Antibody mutations at the surface of a zinc-ribbon protein

A glutamate on one strand of the target stood out in this site, because it offered an antibody both a backbone to pair with and a negative charge to answer. The target was a zinc-ribbon 15 domain-containing protein from Dactylosporangium, and the binder was an antibody Fv.

Target sequence: MLIFGWGWRVKHLRTLTLRCPYCGNTVAHPLYKKVLKLSLFFVPLIPLRVKHTVQCTACATERDAEPALIS

Starting design: VH: QVQLVQSGAEVKKPGSSVKVSCKASGGSISNLYISWVRQAPGQGLEWMGWIRAKYGETNYAQKFQGRVIITADESSNTAYMELNSLKSEDTAVYYCAKHAHRISYDGGPTPYLILVIWGQGTMVTVSS VL: DIVLTQTPLSLPVSLGDQASISCRSSQSLVDDDGNNELHWYLQKPGQSPKLLIYKASIRRSGVPDRFSGSGSGTDFTLKISRVEAEDLGVYFCSQDVNGDTATFGAGTKLELK

A model of the two together, with the target as the first chain:
């Protein structure tokens, strides 16, 4: 019997001090890596999608992270 | 910084309607989502609905569907909440609040019900 | 509708105490992106609510670090490590996991003994 499932795995990578382009404040921005993984036999094995997001802690804006922030 | 300033207190009779205004300053309402939340005296918070001012898109809580009308006027930078067929149970402070933004390179803004800036509240009293 | 149950409803404290407030959801608050869409607000007496913590654990800029949020799925906690006078008021949790509607918990009143 083949068991499939999928789910997001979210990891906080680091927190950066950035100027938010939407509110103009220079505040903490936690950076997250989000990986959608396919699970086989209850083991998350295959990444289906990867994205990175940052959060502005002043205005709570969520946005996709610029490539420079990821490296 | 965006600020939200609401209209003054109102006293209404049962069966009537009230229209509360929420004027934005320090930024345009056009790219914002605005929610309305009420609080009866001594009670908790109750979300009523939101509007995306730019397109007039709204969504209402089931409890208020059919009685609430949320609108926005971009030229006056003001959102409005109208509640019809008032009852004594509608006596409450009514707040407007600005949502946080969620920006995707592919998808554009979506409703994102984290209420980051609140108006001062408008007391509406419904009494016979 | 998703029901949020806060406990306790009233939390008497002395200044300097640690305080802990629970919010339990009738359904998982993990959204399609893997976020816990649970948020905490403080309403001080005579004031509008103010956002403290969003997405369970992200503290808003300007909120003192004595505030922390934790939890995932259905069980969430707000902790205050050393209560100060300006922390008194009513704490509400809220959720928007489905992305288009919100509900609030009934509130927890933090008050002096």
């Amino acid at each position: 019997m083949l068991i499939f499932g999928w789910g997001w795995r979210v990891k906080h990578l680091r927190t950066l001090t950035l100027r938010c382009p939407y509110c103009g404040n220079t505040v903490a921005h936690p950076l997250y890596k989000k990986v959608l993984k396919l699970s086989l036999f209850f083991v998350p094995l295959i990444p289906l999608r990867v994205k990175h997001t940052v959060q502005c802690t002043a205005c709570a804006t969520e946005r996709d992270a610029e490539p420079a922030l990821i490296s | 910084q965006v600020q939200l300033v609401q209209s003054g207190a109102e006293v209404k009779k049962p069966g009537s309607s009230v229209k509360v205004s929420c004027k934005a300053s320090g930024g345009s309402i056009s790219n914002l989502y605005i929610s309305w939340v009420r609080q009866a005296p001594g009670q908790g918070l109750e979300w009523m609905g939101w509007i995306r001012a730019k397109y007039g898109e709204t969504n209402y809580a089931q409890k208020f569907q059919g009685r609430v009308i949320i609108t926005a006027d971009e030229s006056s930078n003001t959102a409005y909440m109208e509640l019809n067929s008032l009852k004594s149970e509608d006596t409450a402070v009514y707040y407007c609040a600005k949502h946080a933004h969620r920006i995707s390179y592919d998808g554009g803004p979506t409703p994102y019900l984290i209420l980051v800036i609140w108006g001062q509240g408008t007391m509406v009293t419904v009494s016979s | 509708d998703i029901v949020l149950t806060q406990t306790p409803l009233s939390l008497p404290v002395s200044l300097g105490d640690q305080a802990s407030i629970s919010c339990r959801s009738s359904q998982s608050l993990v959204d399609d992106d893997g976020n816990n869409e649970l948020h905490w607000y403080l309403q001080k007496p005579g004031q509008s609510p103010k956002l403290l913590i969003y997405k369970a654990s992200i503290r808003r800029s300007g909120v003192p670090d004595r505030f922390s949020g934790s939890g995932s799925g259905t069980d969430f906690t707000l902790k205050i490590s050393r209560v100060e006078a300006e922390d008194l008021g009513v704490y509400f949790c809220s959720q928007d996991v489905n992305g288009d509607t919100a509900t609030f918990g009934a509130g927890t009143k933090l008050e002096l003994k």

All structures and outcomes here came from computation, not from an assay. Binder residues carry H: for the heavy chain or L: for the light chain, numbered sequentially along each rather than by an antibody scheme. Residues without a prefix are the target's. Each variant was compared with the best design so far, called the parent sequence.

In the starting model, CDR-H3 ran along the target from Ala60 to Asp64 and paired with the backbone of that glutamate, Glu62, whose side chain formed salt bridges with H:Arg102 and L:Lys55. CDR-L2 covered Val27, Pro30, Tyr32, Gln55, Thr57 and Ala58, while CDR-L1 reached Trp8, Lys34 and Lys51.

The first variant combined H:Ile103 to Val with L:Asp32 to Ser, and the calculation was indifferent to it. In CDR-H3, the shorter valine kept the backbone hydrogen bond to Glu62 and still rested against Tyr22, but no longer reached Arg63. In CDR-L1, serine only grazed Trp8, to which the aspartate's backbone had been hydrogen-bonded. These losses appeared tolerable, and the starting design remained the parent.

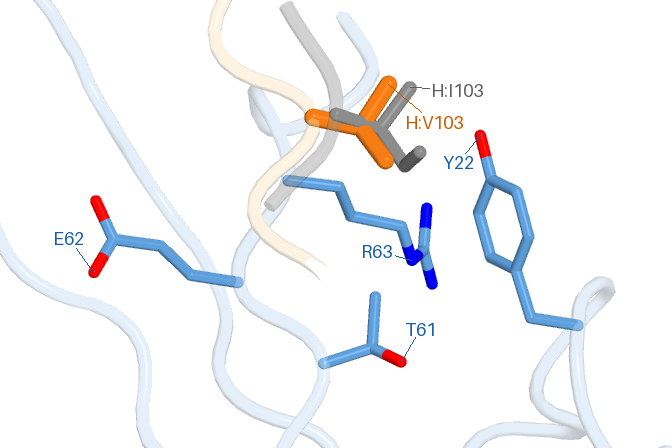
H:Ile103 to Val is shown with the old side chain in gray, the new one in orange, and target residues Tyr22, Thr61, Glu62 and Arg63 in blue. In every panel, a dashed line is a polar contact in that particular model; only those that persist from model to model count as bonds in the text.

H:His101 to Phe together with L:Ser61 to Ala was favored by the calculation. Phenylalanine kept the backbone pairing with Glu62 but gave up the histidine's contact with Thr61. Nearby, H:Ile103 picked up Thr61 and gained a backbone hydrogen bond with Asp64. In CDR-L2, alanine did what serine had done, sitting against Val27, Thr57 and Ala58 and bonding to the Thr57 backbone, so the hydroxyl seemed dispensable. Longer pairing along the target strand may have explained the gain, though neither mutation could be credited alone. Both were carried forward.

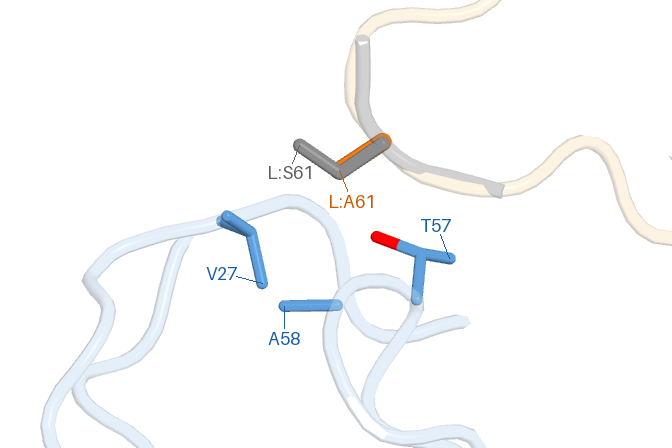
L:Ser61 to Ala is shown beside target residues Val27, Thr57 and Ala58.

Next came H:Tyr112 to Arg, which the calculation favored. In the parent sequence this CDR-H3 tyrosine lay against Glu62 and hydrogen-bonded to it. An arginine near a glutamate might have suggested a salt bridge, yet it made no lasting contact with the target. The contacts therefore did not explain the improvement. The mutation joined the parent sequence.

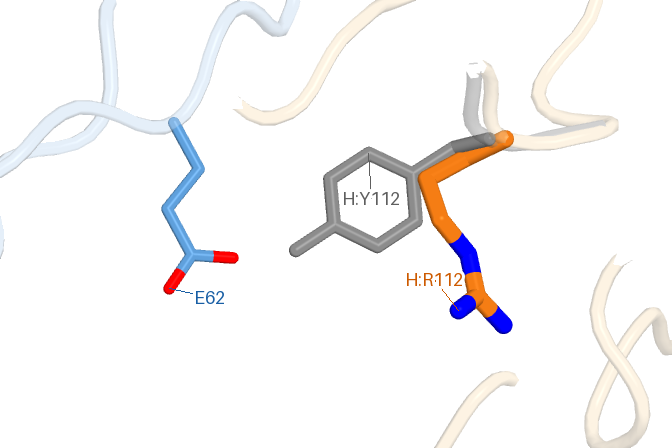
H:Tyr112 to Arg is shown with target residue Glu62.

The pair H:Tyr105 to Phe and L:Tyr54 to Leu was favored as well. In CDR-H3, phenylalanine preserved the backbone hydrogen bond and packing with Asp64 and extended its contact to Ala65. At the light-chain framework position, leucine lost the tyrosine's hydrogen bond to the Cys56 backbone but touched Gln55 as well as Ala60, and L:Ile58 regained its starting contact with Pro30. Better nonpolar fit plausibly outweighed the lost bond, although the share of each mutation was unknown. Both were kept.

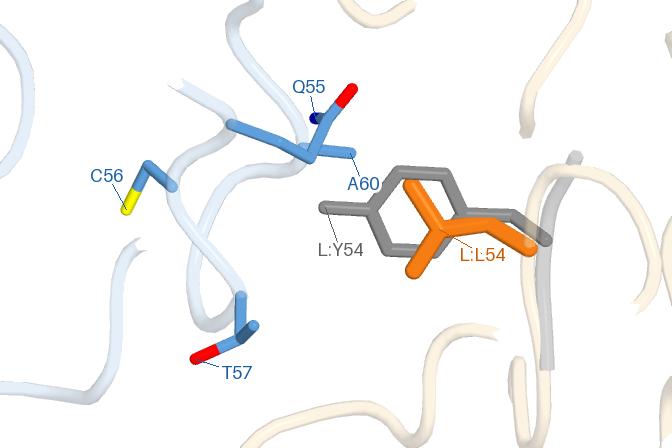
L:Tyr54 to Leu is shown among target residues Gln55, Cys56, Thr57 and Ala60.

Changing L:Leu54 to Thr made no appreciable difference to the calculation. The small polar side chain replaced packing against Gln55 and Ala60 with a hydrogen bond to Gln55. Elsewhere, H:Val116 settled against Cys59, and L:Lys55 lost its salt bridge with Glu62. Gains and losses may have cancelled, and leucine stayed.

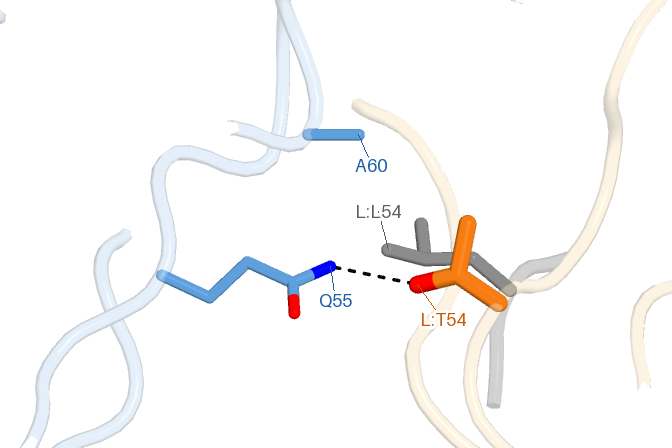
L:Leu54 to Thr is shown beside target residues Gln55 and Ala60.

A variant with L:Leu54 to Lys and L:Ile58 to Ser was strongly disfavored. In the parent sequence, these aliphatic side chains together covered Pro30, Tyr32, Gln55 and Ala60. The variant could not be placed reliably on the target, so its contacts were unknown. Adding a charge while removing nonpolar bulk probably suited this patch poorly, but either mutation could have been responsible.

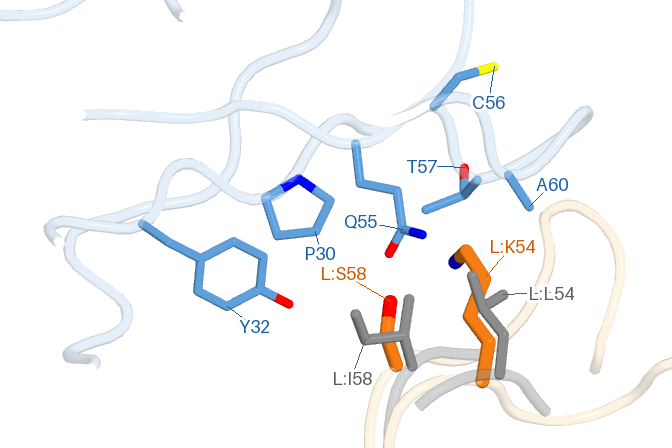
L:Leu54 to Lys and L:Ile58 to Ser are shown with target residues Pro30, Tyr32, Gln55 and Ala60.

Returning H:Phe101 to His while changing H:Phe105 to Pro was disfavored by the calculation. Histidine maintained the backbone pairing with Glu62. Proline still touched Asp64 but lost the backbone hydrogen bond to it, along with the contact with Ala65. Proline lacks an amide hydrogen and restricts the main chain, which made it a plausible cause, though the histidine could also have contributed.

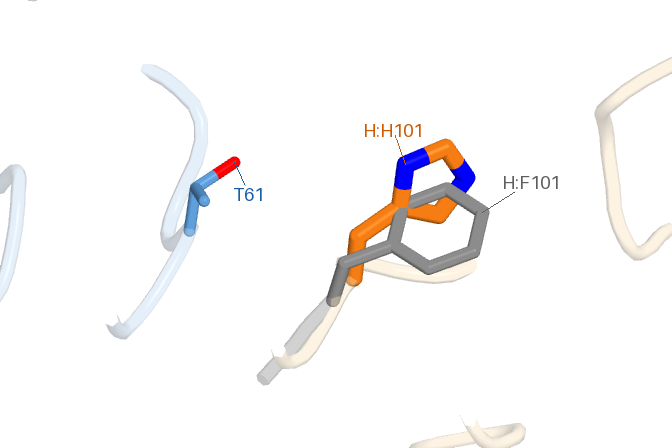
H:Phe101 to His is shown with target residue Thr61.

L:Gly34 to Ser with L:Leu54 to Ile was neither favored nor disfavored. The CDR-L1 glycine had only brushed Trp8 and Val10, whereas serine lay against Trp8 and hydrogen-bonded to its backbone. Isoleucine held on to Ala60 and exchanged Gln55 for Thr57. Despite the added bond, the pair brought no net benefit and was not adopted.

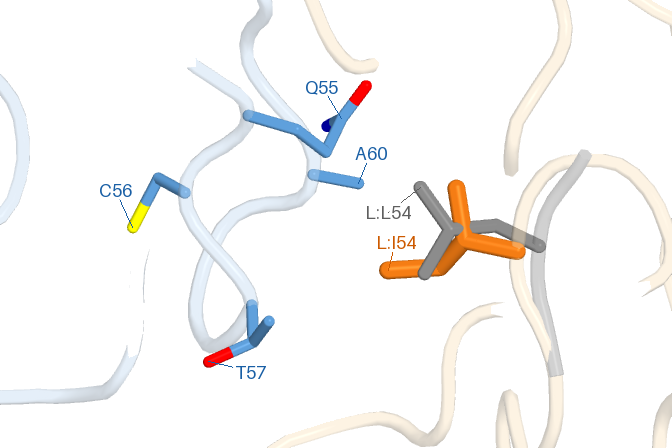
L:Leu54 to Ile is shown among target residues Gln55, Cys56, Thr57 and Ala60.

With H:Val116 to Leu, the calculation showed no preference. Valine, near the end of CDR-H3, had scarcely reached Cys59 and Ala60, and the longer leucine made real contact with Cys59. That extra packing apparently mattered little, so valine remained.

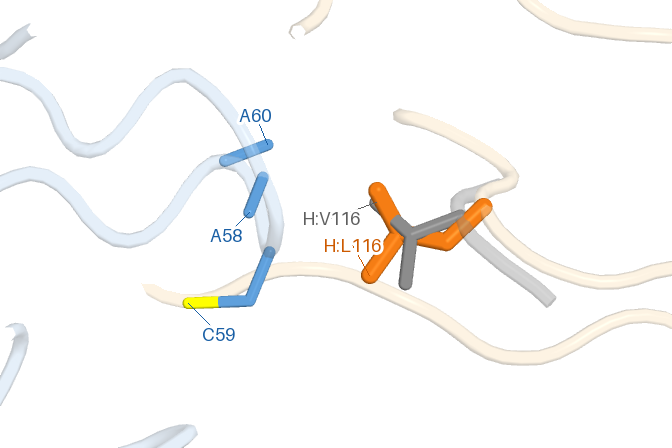
H:Val116 to Leu is shown near target residues Ala58, Cys59 and Ala60.

H:Ile103 to Trp came out level with the parent sequence and was not retained. The much larger indole met the same partners, Tyr22, Thr61 and Arg63, and the backbone still paired with Glu62 and Asp64. This suggested a position with room for bulk but no pocket that rewarded it.

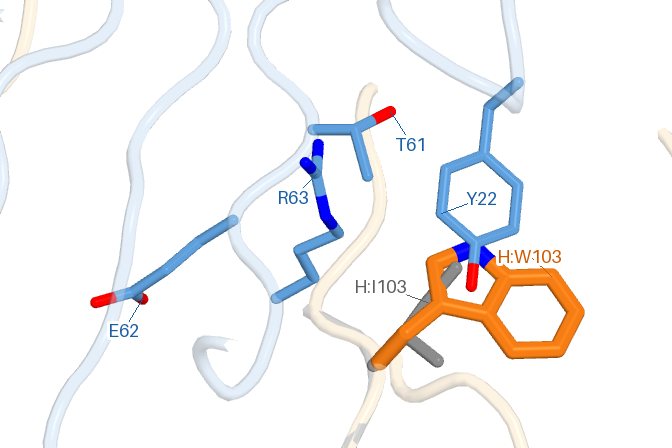
H:Ile103 to Trp is shown with target residues Tyr22, Thr61, Glu62 and Arg63.

When H:Phe101 to Glu was combined with H:Phe105 to Tyr, the calculation disfavored the result. Both positions kept their backbone hydrogen bonds, but tyrosine lost the contact with Ala65. H:Arg112 gained a salt bridge with Glu62, while CDR-L1 lost the hydrogen bonds from L:Asp32 to Trp8 and from L:Asn35 to Lys34 and Glu62. A new negative charge beside an acidic strand may have been unwelcome, and the loosened light chain may have added to the cost. The effects of the two mutations could not be separated.

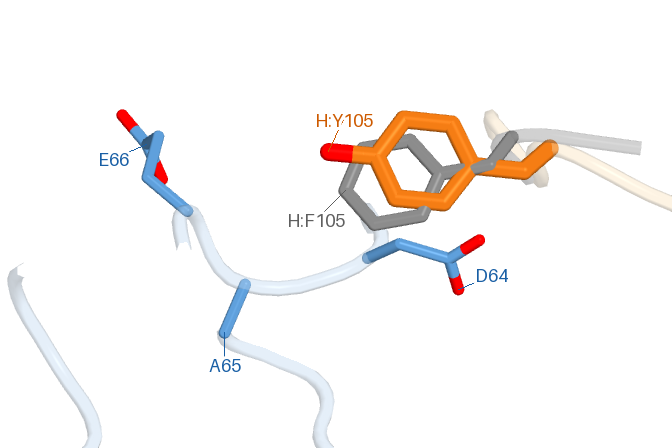
H:Phe105 to Tyr is shown beside target residues Asp64, Ala65 and Glu66.

H:Ile103 to Val, now made alone, was neutral in the calculation. Valine gave up Thr61 but retained Tyr22, Arg63 and the backbone pairing with Glu62 and Asp64. Since both a smaller and a larger side chain had been tolerated, the main chain seemed to do the essential work here. The parent sequence kept isoleucine.

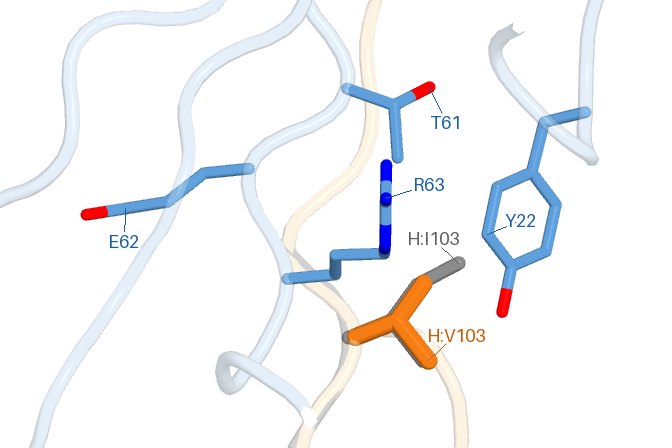
H:Ile103 to Val is shown against target residues Tyr22, Thr61, Glu62 and Arg63.

Introducing H:Ser104 to Tyr and H:Asp106 to Trp into CDR-H3 left the calculated outcome about the same. Serine had hardly touched Asp64, whereas tyrosine spread across Lys51, Thr53, Glu62, Arg63 and Asp64 and hydrogen-bonded to Glu62. Tryptophan forfeited the aspartate's salt bridge with Arg49 and found no stable partner. H:Arg102 escaped the like charge of Lys51 but lost its packing against Glu62 and its salt bridge with Asp64, while L:Asp33 gained a salt bridge with Lys34. New packing seemed to have been bought with existing charge pairs, and neither mutation was kept.

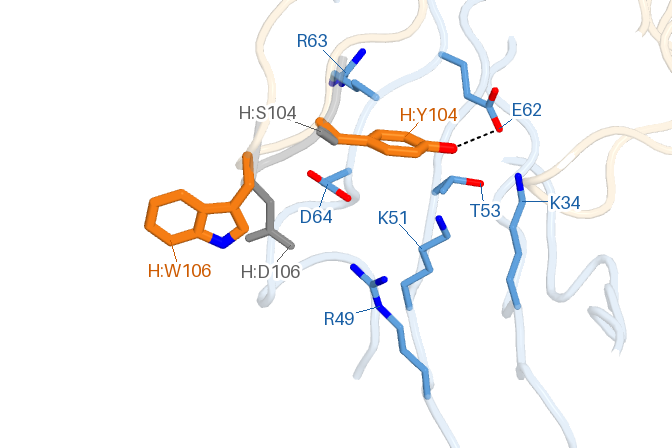
H:Ser104 to Tyr and H:Asp106 to Trp are shown with target residues Arg49, Lys51, Thr53, Glu62, Arg63 and Asp64.

H:Val116 to Phe drew no preference from the calculation. The ring reached Cys59, as leucine had, while H:Ile114 came against Ala60 and L:Asp33 paired with Lys34. Again, more contact at this edge did not improve predicted binding, and the parent sequence stood.

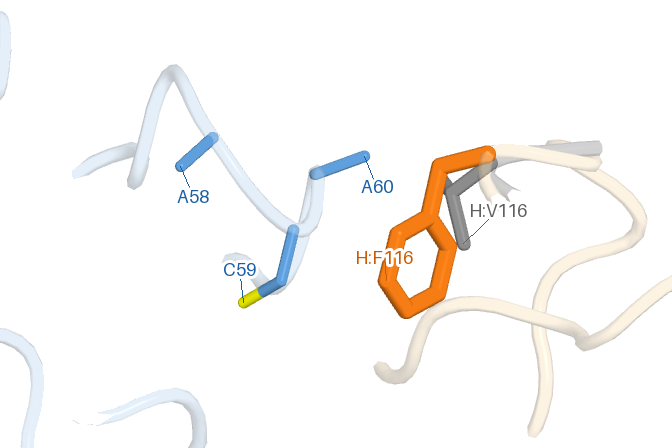
H:Val116 to Phe is shown near target residues Ala58, Cys59 and Ala60.

The single mutation H:Arg102 to His was disfavored. Arginine had formed salt bridges from CDR-H3 to Glu62 and Asp64, despite lying close to Lys51. Histidine, shorter and mostly uncharged at neutral pH, still touched Glu62 and hydrogen-bonded to it but made neither bridge. L:Ile58 also lost Pro30, and a new salt bridge between L:Asp33 and Lys34 did not compensate. The likeliest reading was that these acidic residues called for a long, positively charged partner.

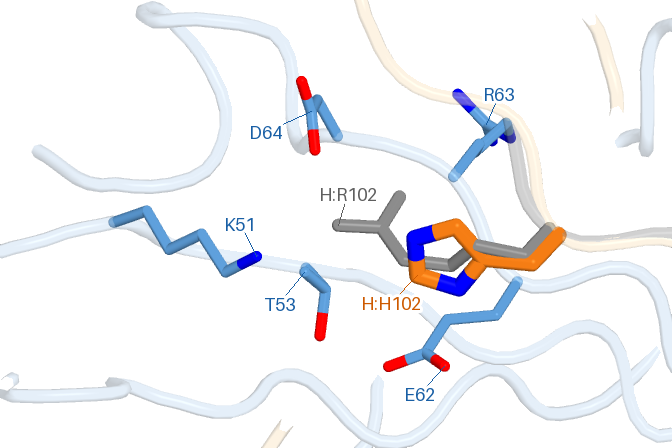
H:Arg102 to His is shown among target residues Lys51, Thr53, Glu62, Arg63 and Asp64.

For H:Ile103 to Gln with L:Arg59 to Gln, the calculation found little change, and neither was adopted. The heavy-chain glutamine lost Thr61 but kept Tyr22, Arg63 and the backbone pairing, so even a polar side chain appeared acceptable there. In CDR-L2, arginine and glutamine alike only skimmed Thr57.

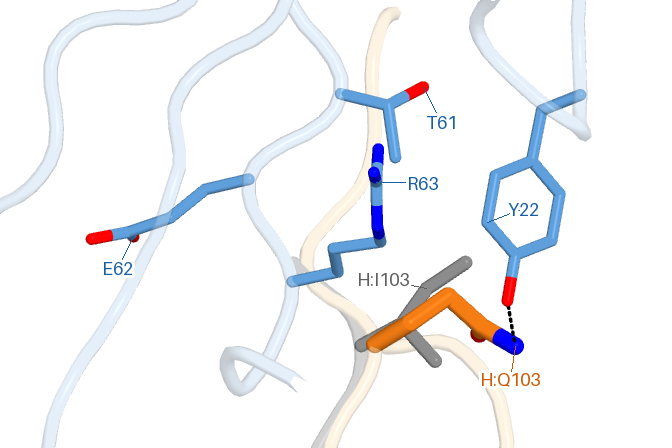
H:Ile103 to Gln is shown with target residues Tyr22, Thr61, Glu62 and Arg63.

L:Ile58 to Phe and L:Arg60 to Leu, both in CDR-L2, gave a variant that the calculation strongly disfavored. Isoleucine had fitted among Pro30, Tyr32 and Gln55, but phenylalanine met only Tyr32. Leucine lay against Thr57 and lacked the arginine's hydrogen bond to the Ala58 backbone, and neighboring L:Ala61 lost its packing against Thr57. The loop probably sat less well as a whole, whether because of the rigid ring, the missing bond or both.

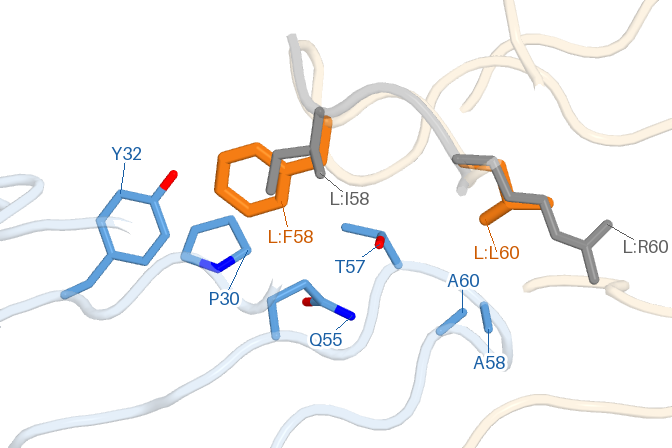
L:Ile58 to Phe and L:Arg60 to Leu are shown with target residues Pro30, Tyr32, Gln55, Thr57 and Ala58.

Pairing H:Ala100 to Tyr with L:Lys55 to Tyr was heavily disfavored. The small CDR-H3 alanine had rested against Ala60, and the CDR-L2 lysine had made a hydrogen bond to Gln55 and a salt bridge with Glu62. No trustworthy arrangement of the complex emerged for the variant. Crowding by the large rings was a reasonable guess, especially as the lysine's salt bridge had been lost earlier without a net penalty.

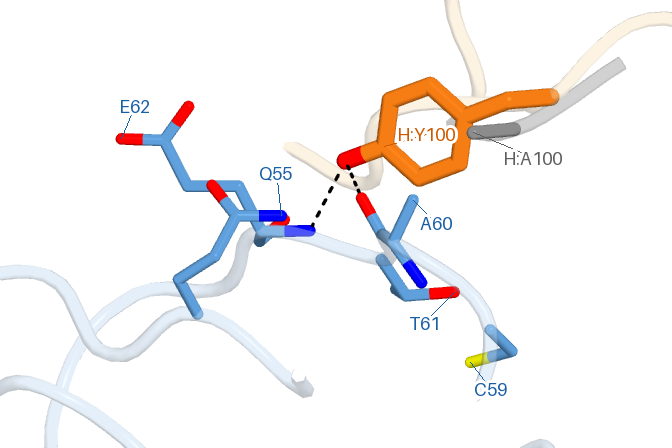
H:Ala100 to Tyr is shown near target residues Gln55, Cys59, Ala60, Thr61 and Glu62.

The best design overall was the parent sequence established by the fourth variant. It carried H:His101 to Phe, H:Tyr105 to Phe, H:Tyr112 to Arg, L:Tyr54 to Leu and L:Ser61 to Ala. The calculation favored it over the starting design by a large margin, and its interface was predicted with confidence.

Final design: VH: QVQLVQSGAEVKKPGSSVKVSCKASGGSISNLYISWVRQAPGQGLEWMGWIRAKYGETNYAQKFQGRVIITADESSNTAYMELNSLKSEDTAVYYCAKHAFRISFDGGPTPRLILVIWGQGTMVTVSS VL: DIVLTQTPLSLPVSLGDQASISCRSSQSLVDDDGNNELHWYLQKPGQSPKLLILKASIRRAGVPDRFSGSGSGTDFTLKISRVEAEDLGVYFCSQDVNGDTATFGAGTKLELK

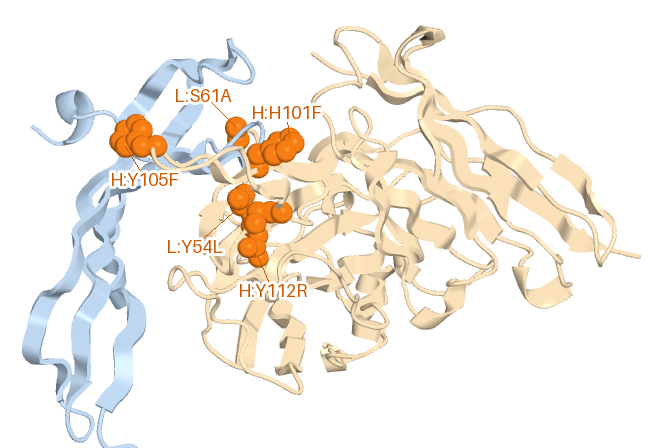
The whole final complex is shown with the target in pale blue, the binder in pale orange, and the side chains that differ from the start as orange spheres.

Taken together, the predictions favored a CDR-H3 whose backbone bonded to Glu62 and Asp64 through H:101, H:103 and H:105, with arginine at H:102 answering both acidic side chains. Phenylalanine at H:101 and H:105 belonged to the favored combinations, though neither was tested alone. Arginine was preferred to tyrosine at H:112 for reasons the contacts left open. H:103 accepted small, large and polar side chains, and extra bulk at H:116 earned nothing.

On the light chain, the predictions favored a medium-sized uncharged residue at L:54, isoleucine at L:58 against Pro30, Tyr32 and Gln55, arginine at L:60 reaching the Ala58 backbone, and a small residue at L:61. Where the chains converged on the target, they favored keeping alanine at H:100 and lysine at L:55. The changes to avoid, mostly inferred from paired mutations, were loss of the long positive side chain at H:102, an acid at H:101, proline at H:105, lysine at L:54, serine or phenylalanine at L:58, leucine at L:60, and large rings at H:100 and L:55.